Substitutions in a nanobody against an EthD domain-containing protein

Target, an EthD domain-containing protein from Alphaproteobacteria: MIKMSFAVYRRPDLTQEQFLDHWFNIHAPIAKKYAKALRIRRYVQLHGGDYEAARQMTQSRGCQPPHDGVVEIWWDSEEDRLAGAASPEGQEGGRLLQADELNFCDMSRSSVMFGVERVIIDELDG

Starting nanobody, numbered sequentially along the chain: QVQLVESGGGVVQAGGSLRLSCAASGSISNANLLAWYRQAPGNVRRLVAAIAVLTNSANYEDSVRGRFTISRDNAENTVSLQMNSLKPEDTAIYYCNVLRVDKRRREVYESWGQGTQVTVSS

All structures and changes in binding described here were predicted by computation, not measured.

1. Leu54Arg changed a CDR2 leucine that lay against target Asn103 and hydrogen-bonded to it through the backbone. The candidate was predicted to bind better and became the parent. Arginine kept those contacts and reached target Asp13, Leu14 and the Asn103 backbone. Its salt bridge with Asp13 probably outweighed repulsion from nearby target Arg11.

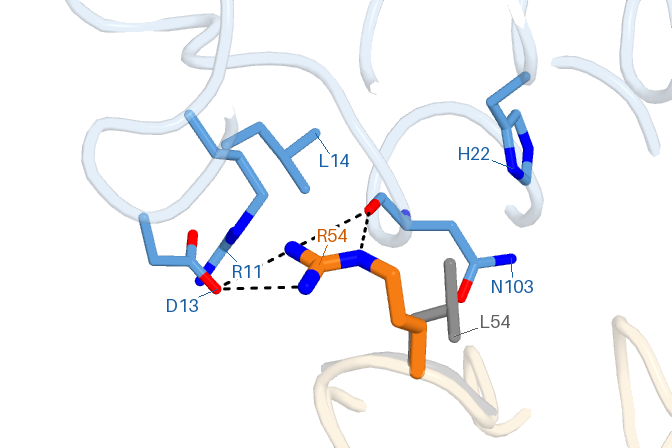
Leu54Arg, with the old side chain gray, the new one orange, and target Arg11, Asp13, Leu14 and Asn103 blue. Here and below, any dashes link polar atoms that lie close in one sampled model; a bond that most other predictions lack is treated as absent in the text.

2. Leu99Ala shortened a CDR3 side chain that rested on target Ile30. The predicted effect was strongly negative. No reliable pose emerged, so the loss of hydrophobic packing was only a plausible explanation.

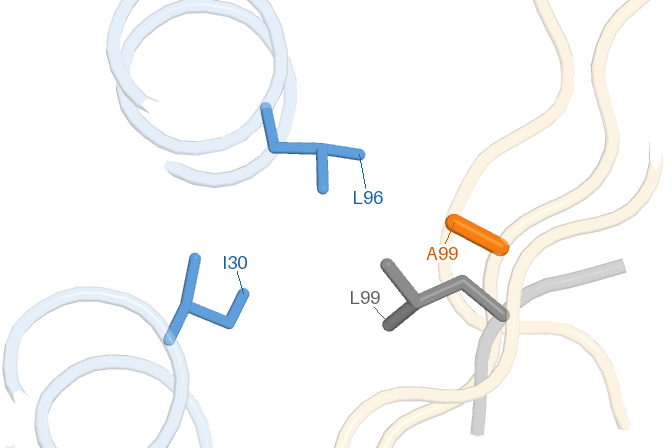
Leu99Ala beside target Ile30 and Leu96.

3. Ser57Leu, Leu99Phe and Lys103Ser came together. Binder Ser57 had touched target Leu102, Leu99 had touched Ile30, and Lys103 had lain along Asn25 and Ile26, forming a salt bridge with Asp21. This candidate was expected to be a much weaker binder. Leu57 met target Arg11 and Asp13, Phe99 added Leu96, and Ser103 barely reached the target. Placing leucine among charges may have hurt, but no substitution was tested alone.

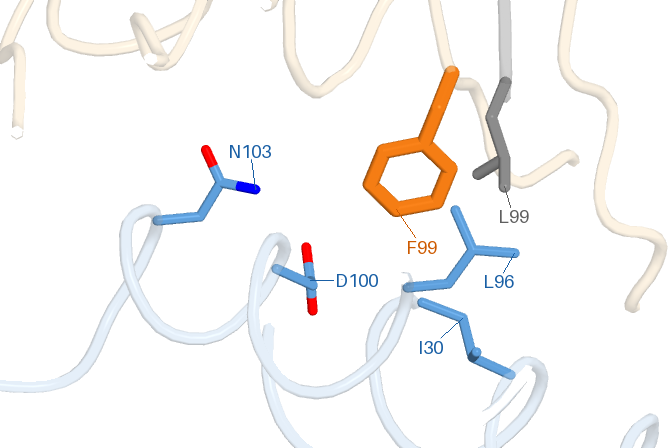
Leu99Phe with target Ile30, Leu96, Asp100 and Asn103.

4. Ala52Ser added a hydroxyl where CDR2 fitted against target Leu102 and Asn103. Predicted binding was far worse. Serine hydrogen-bonded to Asn103, but binder Asn32 lost its own bond to that residue, and binder Arg46 lost one to target Gln91. The polar group probably disturbed a close fit.

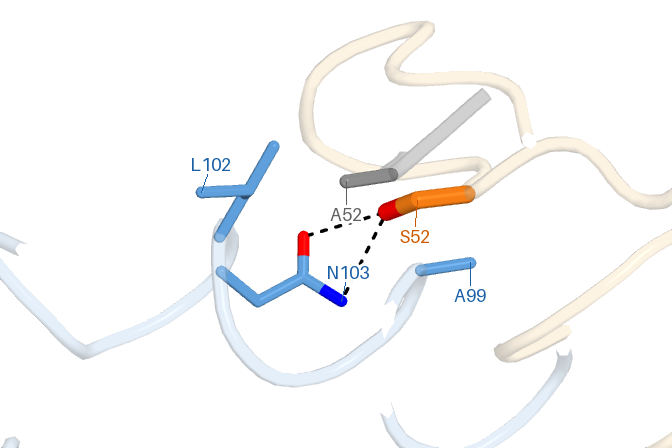
Ala52Ser near target Ala99, Leu102 and Asn103.

5. Arg106Gly removed a CDR3 side chain that leaned on target Phe24 and hydrogen-bonded to its backbone. The candidate was predicted to bind far worse. Glycine only grazed target Pro29, and binder Arg54 lost its salt bridge, suggesting that Arg106 helped position more than its own loop.

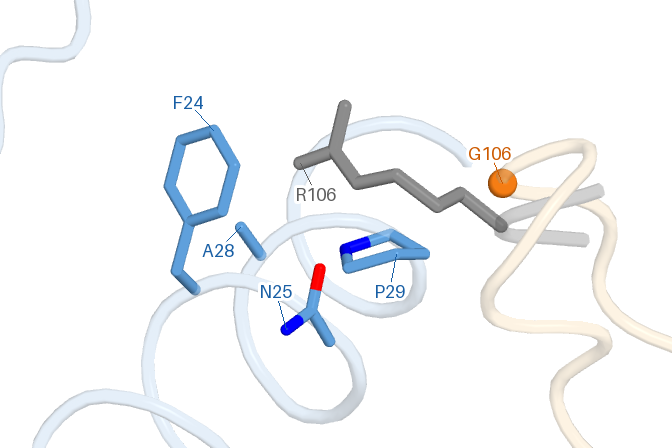
Arg106Gly with target Phe24, Asn25 and Pro29.

6. Leu33Tyr replaced a CDR1 residue seated on target Leu96, Ala99 and Asp100, while Asn59Val replaced a CDR2 residue that brushed Gln98 and Leu102. The predicted effect was negative. Tyr33 hydrogen-bonded to target Asp100 and Asn103, and Val59 met Ala99, but binder Asn32 and Arg46 lost hydrogen bonds. The ring may have crowded its neighbours, although either substitution could have been responsible.

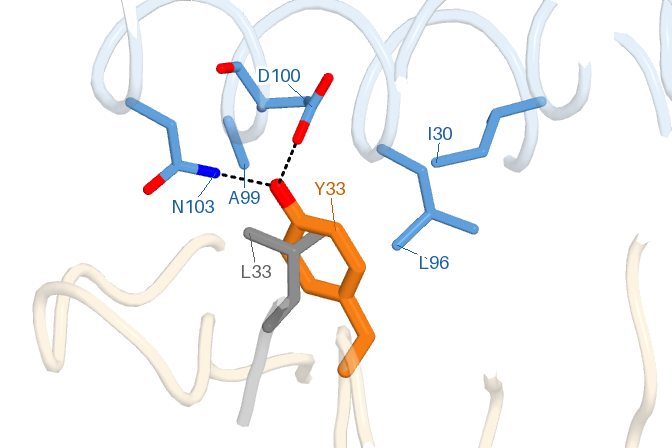
Leu33Tyr among target Leu96, Ala99, Asp100 and Asn103.

7. Leu33Ile was combined with Ser57Leu and Lys103Ser. The old residues had contacted, respectively, the target's Leu96, Ala99 and Asp100 patch, Leu102, and the Asp21, Asn25 and Ile26 patch. Expected to be a stronger binder, this candidate became the parent. Ile33 and Leu57 kept their predecessors' partners, while Ser103 gave up the salt bridge. Closer hydrophobic fit may have helped, since Leu57 stayed on target Leu102, unlike in candidate 3, but the contacts did not single out a cause.

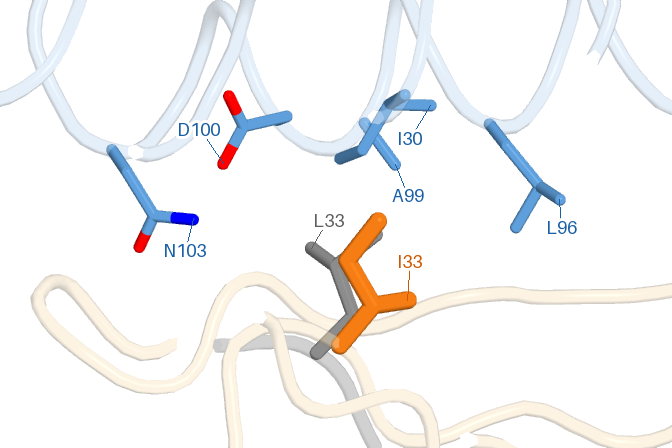
Leu33Ile among target Leu96, Ala99 and Asp100.

8. Val108Ala trimmed a CDR3 residue that spanned target Pro29, Ile30 and Lys33. A large loss of binding was predicted. Alanine retained only Lys33, and binder Leu99 and Arg106 also lost packing contacts. Valine's branched side chain apparently supported the loop against the target helix.

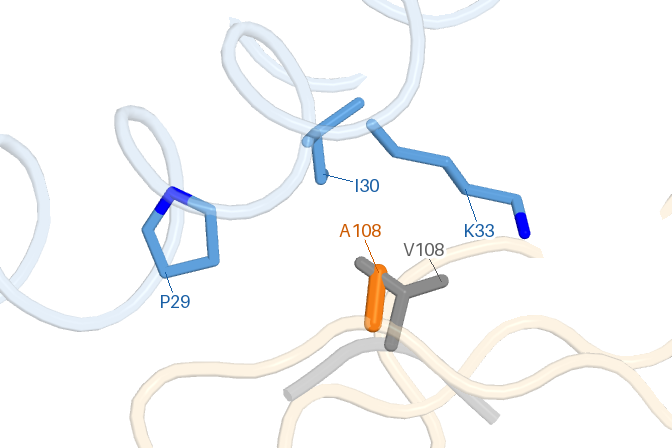
Val108Ala beside target Pro29, Ile30 and Lys33.

9. Leu99Phe and Arg105Thr both altered CDR3. In this parent Leu99 touched target Ile30 and Leu96, whereas Arg105 had no lasting partner on the target. The predicted effect was positive, and both were carried forward. Phe99 kept the same partners, Thr105 remained uninvolved, and binder Leu47 gained a backbone hydrogen bond to target Arg95. The ring may have covered the hydrophobic patch more fully, but candidate 3 also carried it, so any benefit seemed to depend on binder Ile33, Thr105 or both.

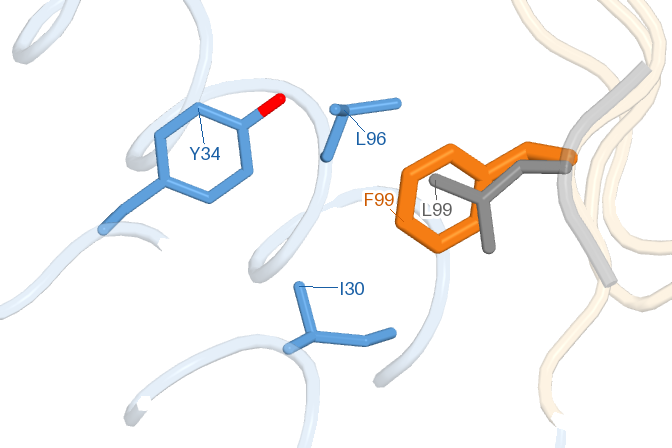
Leu99Phe with target Ile30, Tyr34 and Leu96.

10. Arg54Tyr exchanged the CDR2 arginine that paired with target Asp13 and contacted Leu14 and Asn103. The candidate was expected to be a far weaker binder. The pose shifted, leaving tyrosine skimming target Gln18 and His22. Like the original leucine, tyrosine lacked the positive charge that this site appeared to favor.

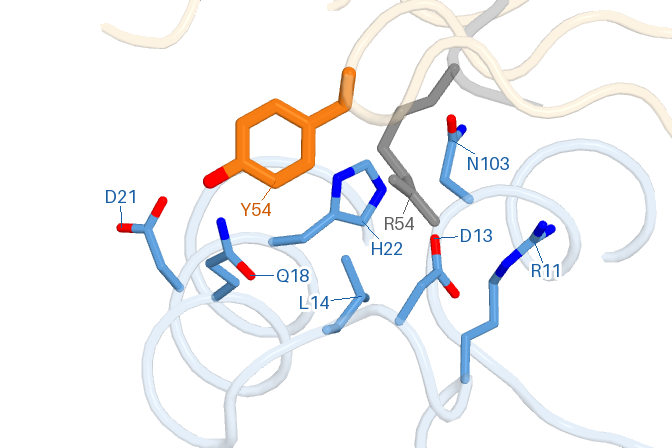
Arg54Tyr with target Asp13, Gln18, His22 and Asn103.

11. Thr55Phe and Leu57Ile were paired in CDR2. Thr55 had touched target Arg11 and Asn103 and hydrogen-bonded to the backbone of Leu102, the residue on which binder Leu57 rested. The pair was predicted to bind much worse. Phe55 moved to target Leu14, and Ile57 scarcely reached Arg11. Losing both holds on Leu102 was a likely cause, as phenylalanine had no hydroxyl to offer.

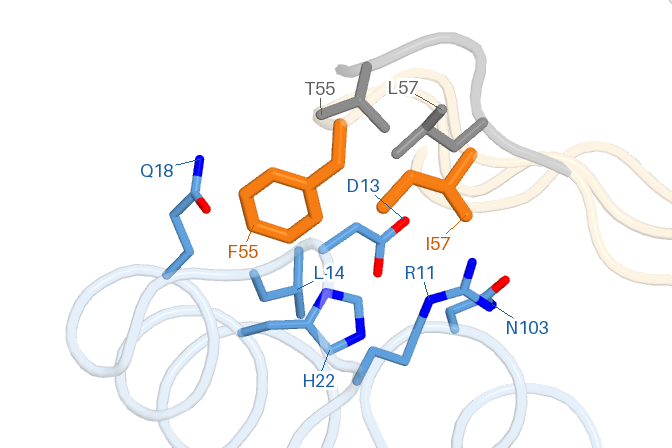
Thr55Phe and Leu57Ile near target Arg11, Leu14 and Asn103, with the old binder laid onto the new pose.

12. Ala58Leu enlarged a CDR2 residue that grazed target Leu102, and Phe99Tyr added a hydroxyl to the ring on Ile30 and Leu96. Weaker binding was predicted. Tyr99 hydrogen-bonded to target Asp100 and Asn103, and the Leu58 backbone to Arg11. However, the pose shifted and binder Ile33 left target Leu96 and Ala99, so the new bonds probably failed to repay the lost packing.

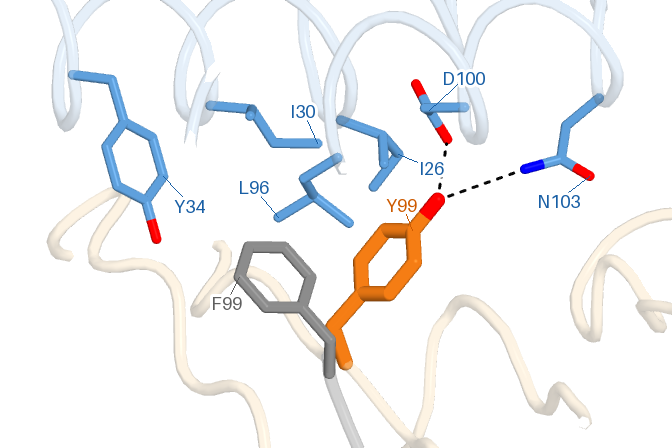
Phe99Tyr with target Ile30, Leu96, Asp100 and Asn103.

13. Arg106Pro replaced the CDR3 arginine that bonded to the target's Phe24 backbone and lay against Phe24 and Pro29. The predicted effect was strongly negative. The nanobody adopted a different pose, with proline on target Pro29 and Lys32. Neither proline nor glycine could supply arginine's hydrogen bond, which may explain both outcomes.

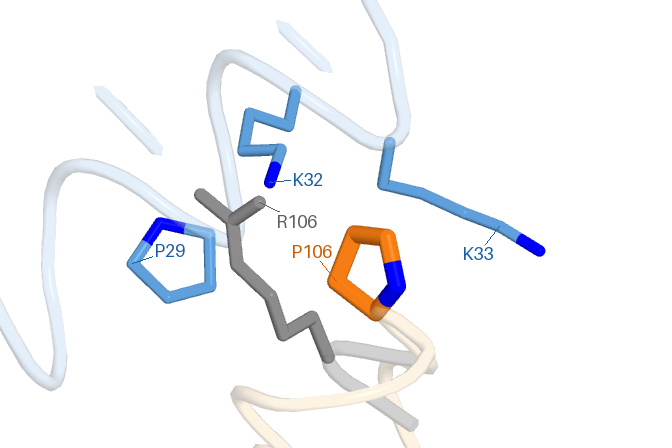
Arg106Pro near target Pro29, Lys32 and Lys33, with the old binder laid onto the new pose.

14. Ala52Gly and Thr55Ser each removed a methyl group from CDR2. Both old residues had contacted target Leu102 and Asn103, and Thr55 also Arg11. The candidate was predicted to bind far worse. Ser55 still reached Leu102 and Asn103, but Gly52 made little contact and binder Arg54 lost its salt bridge. Together, the smaller residues probably loosened the loop.

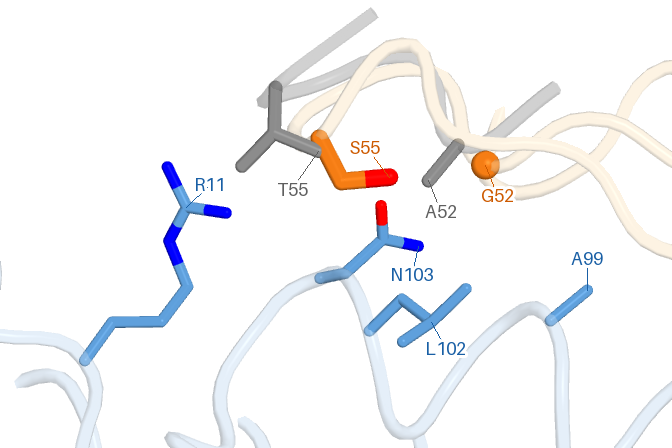
Thr55Ser and Ala52Gly with target Arg11, Leu102 and Asn103.

15. Asn32Asp in CDR1 accompanied Ala50Val and Val53Pro in CDR2. The backbones of Asn32 and Val53 had hydrogen-bonded to target Asn103, while Ala50 had brushed Ala99. The result was expected to be a much weaker binder. In a shifted pose, Val50 met target Leu102 and Asn103, and Pro53 met His22 and Ile26, but Asp32 had no stable contact and binder Ile33 left its patch. Losing that packing and both backbone bonds probably mattered, although the substitutions' effects could not be separated.

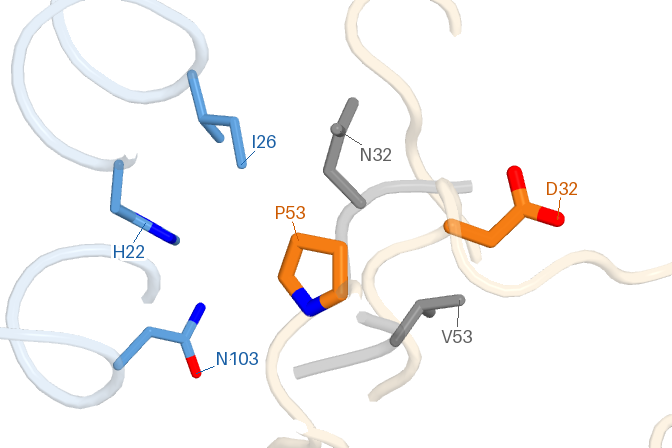
Val53Pro and Asn32Asp near target His22, Ile26 and Asn103, with the old binder laid onto the new pose.

Candidate 9 was the best design overall, carrying Leu33Ile, Leu54Arg, Ser57Leu, Leu99Phe, Lys103Ser and Arg105Thr. It was predicted to bind far better than the starting nanobody, through a confidently modelled interface.

Final sequence: QVQLVESGGGVVQAGGSLRLSCAASGSISNANILAWYRQAPGNVRRLVAAIAVRTNLANYEDSVRGRFTISRDNAENTVSLQMNSLKPEDTAIYYCNVFRVDSRTREVYESWGQGTQVTVSS

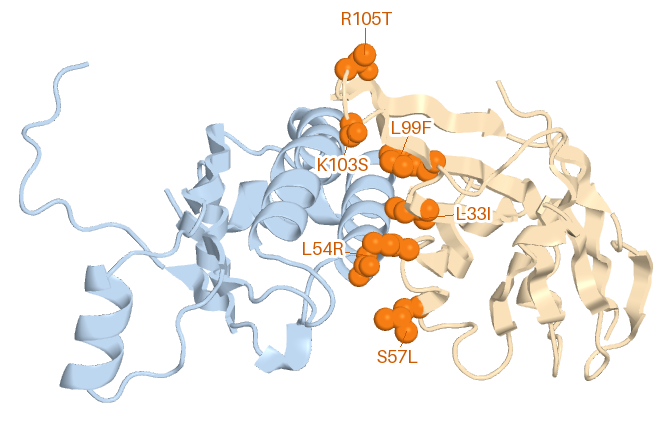
The final complex, with the target pale blue, the binder pale orange and the side chains that differ from the start as orange spheres.

The predictions favored hydrophobic side chains against the target's helices: binder Ile33 on Leu96 and Ala99, Phe99 on Ile30 and Leu96, Leu57 on Leu102, and Val108 on Pro29 and Lys33. The first three were favored only in particular combinations. Around target Asn103, the predictions favored a small alanine at binder position 52, threonine at 55 and intact backbone hydrogen bonds from positions 32, 53 and 54. Arginine was preferred at 54, to reach target Asp13, and at 106, to reach the Phe24 backbone. The predictions argued against replacing either arginine, shrinking binder positions 99 or 108, or adding hydroxyls at 33, 52 or 99, where new hydrogen bonds came with the loss of existing contacts.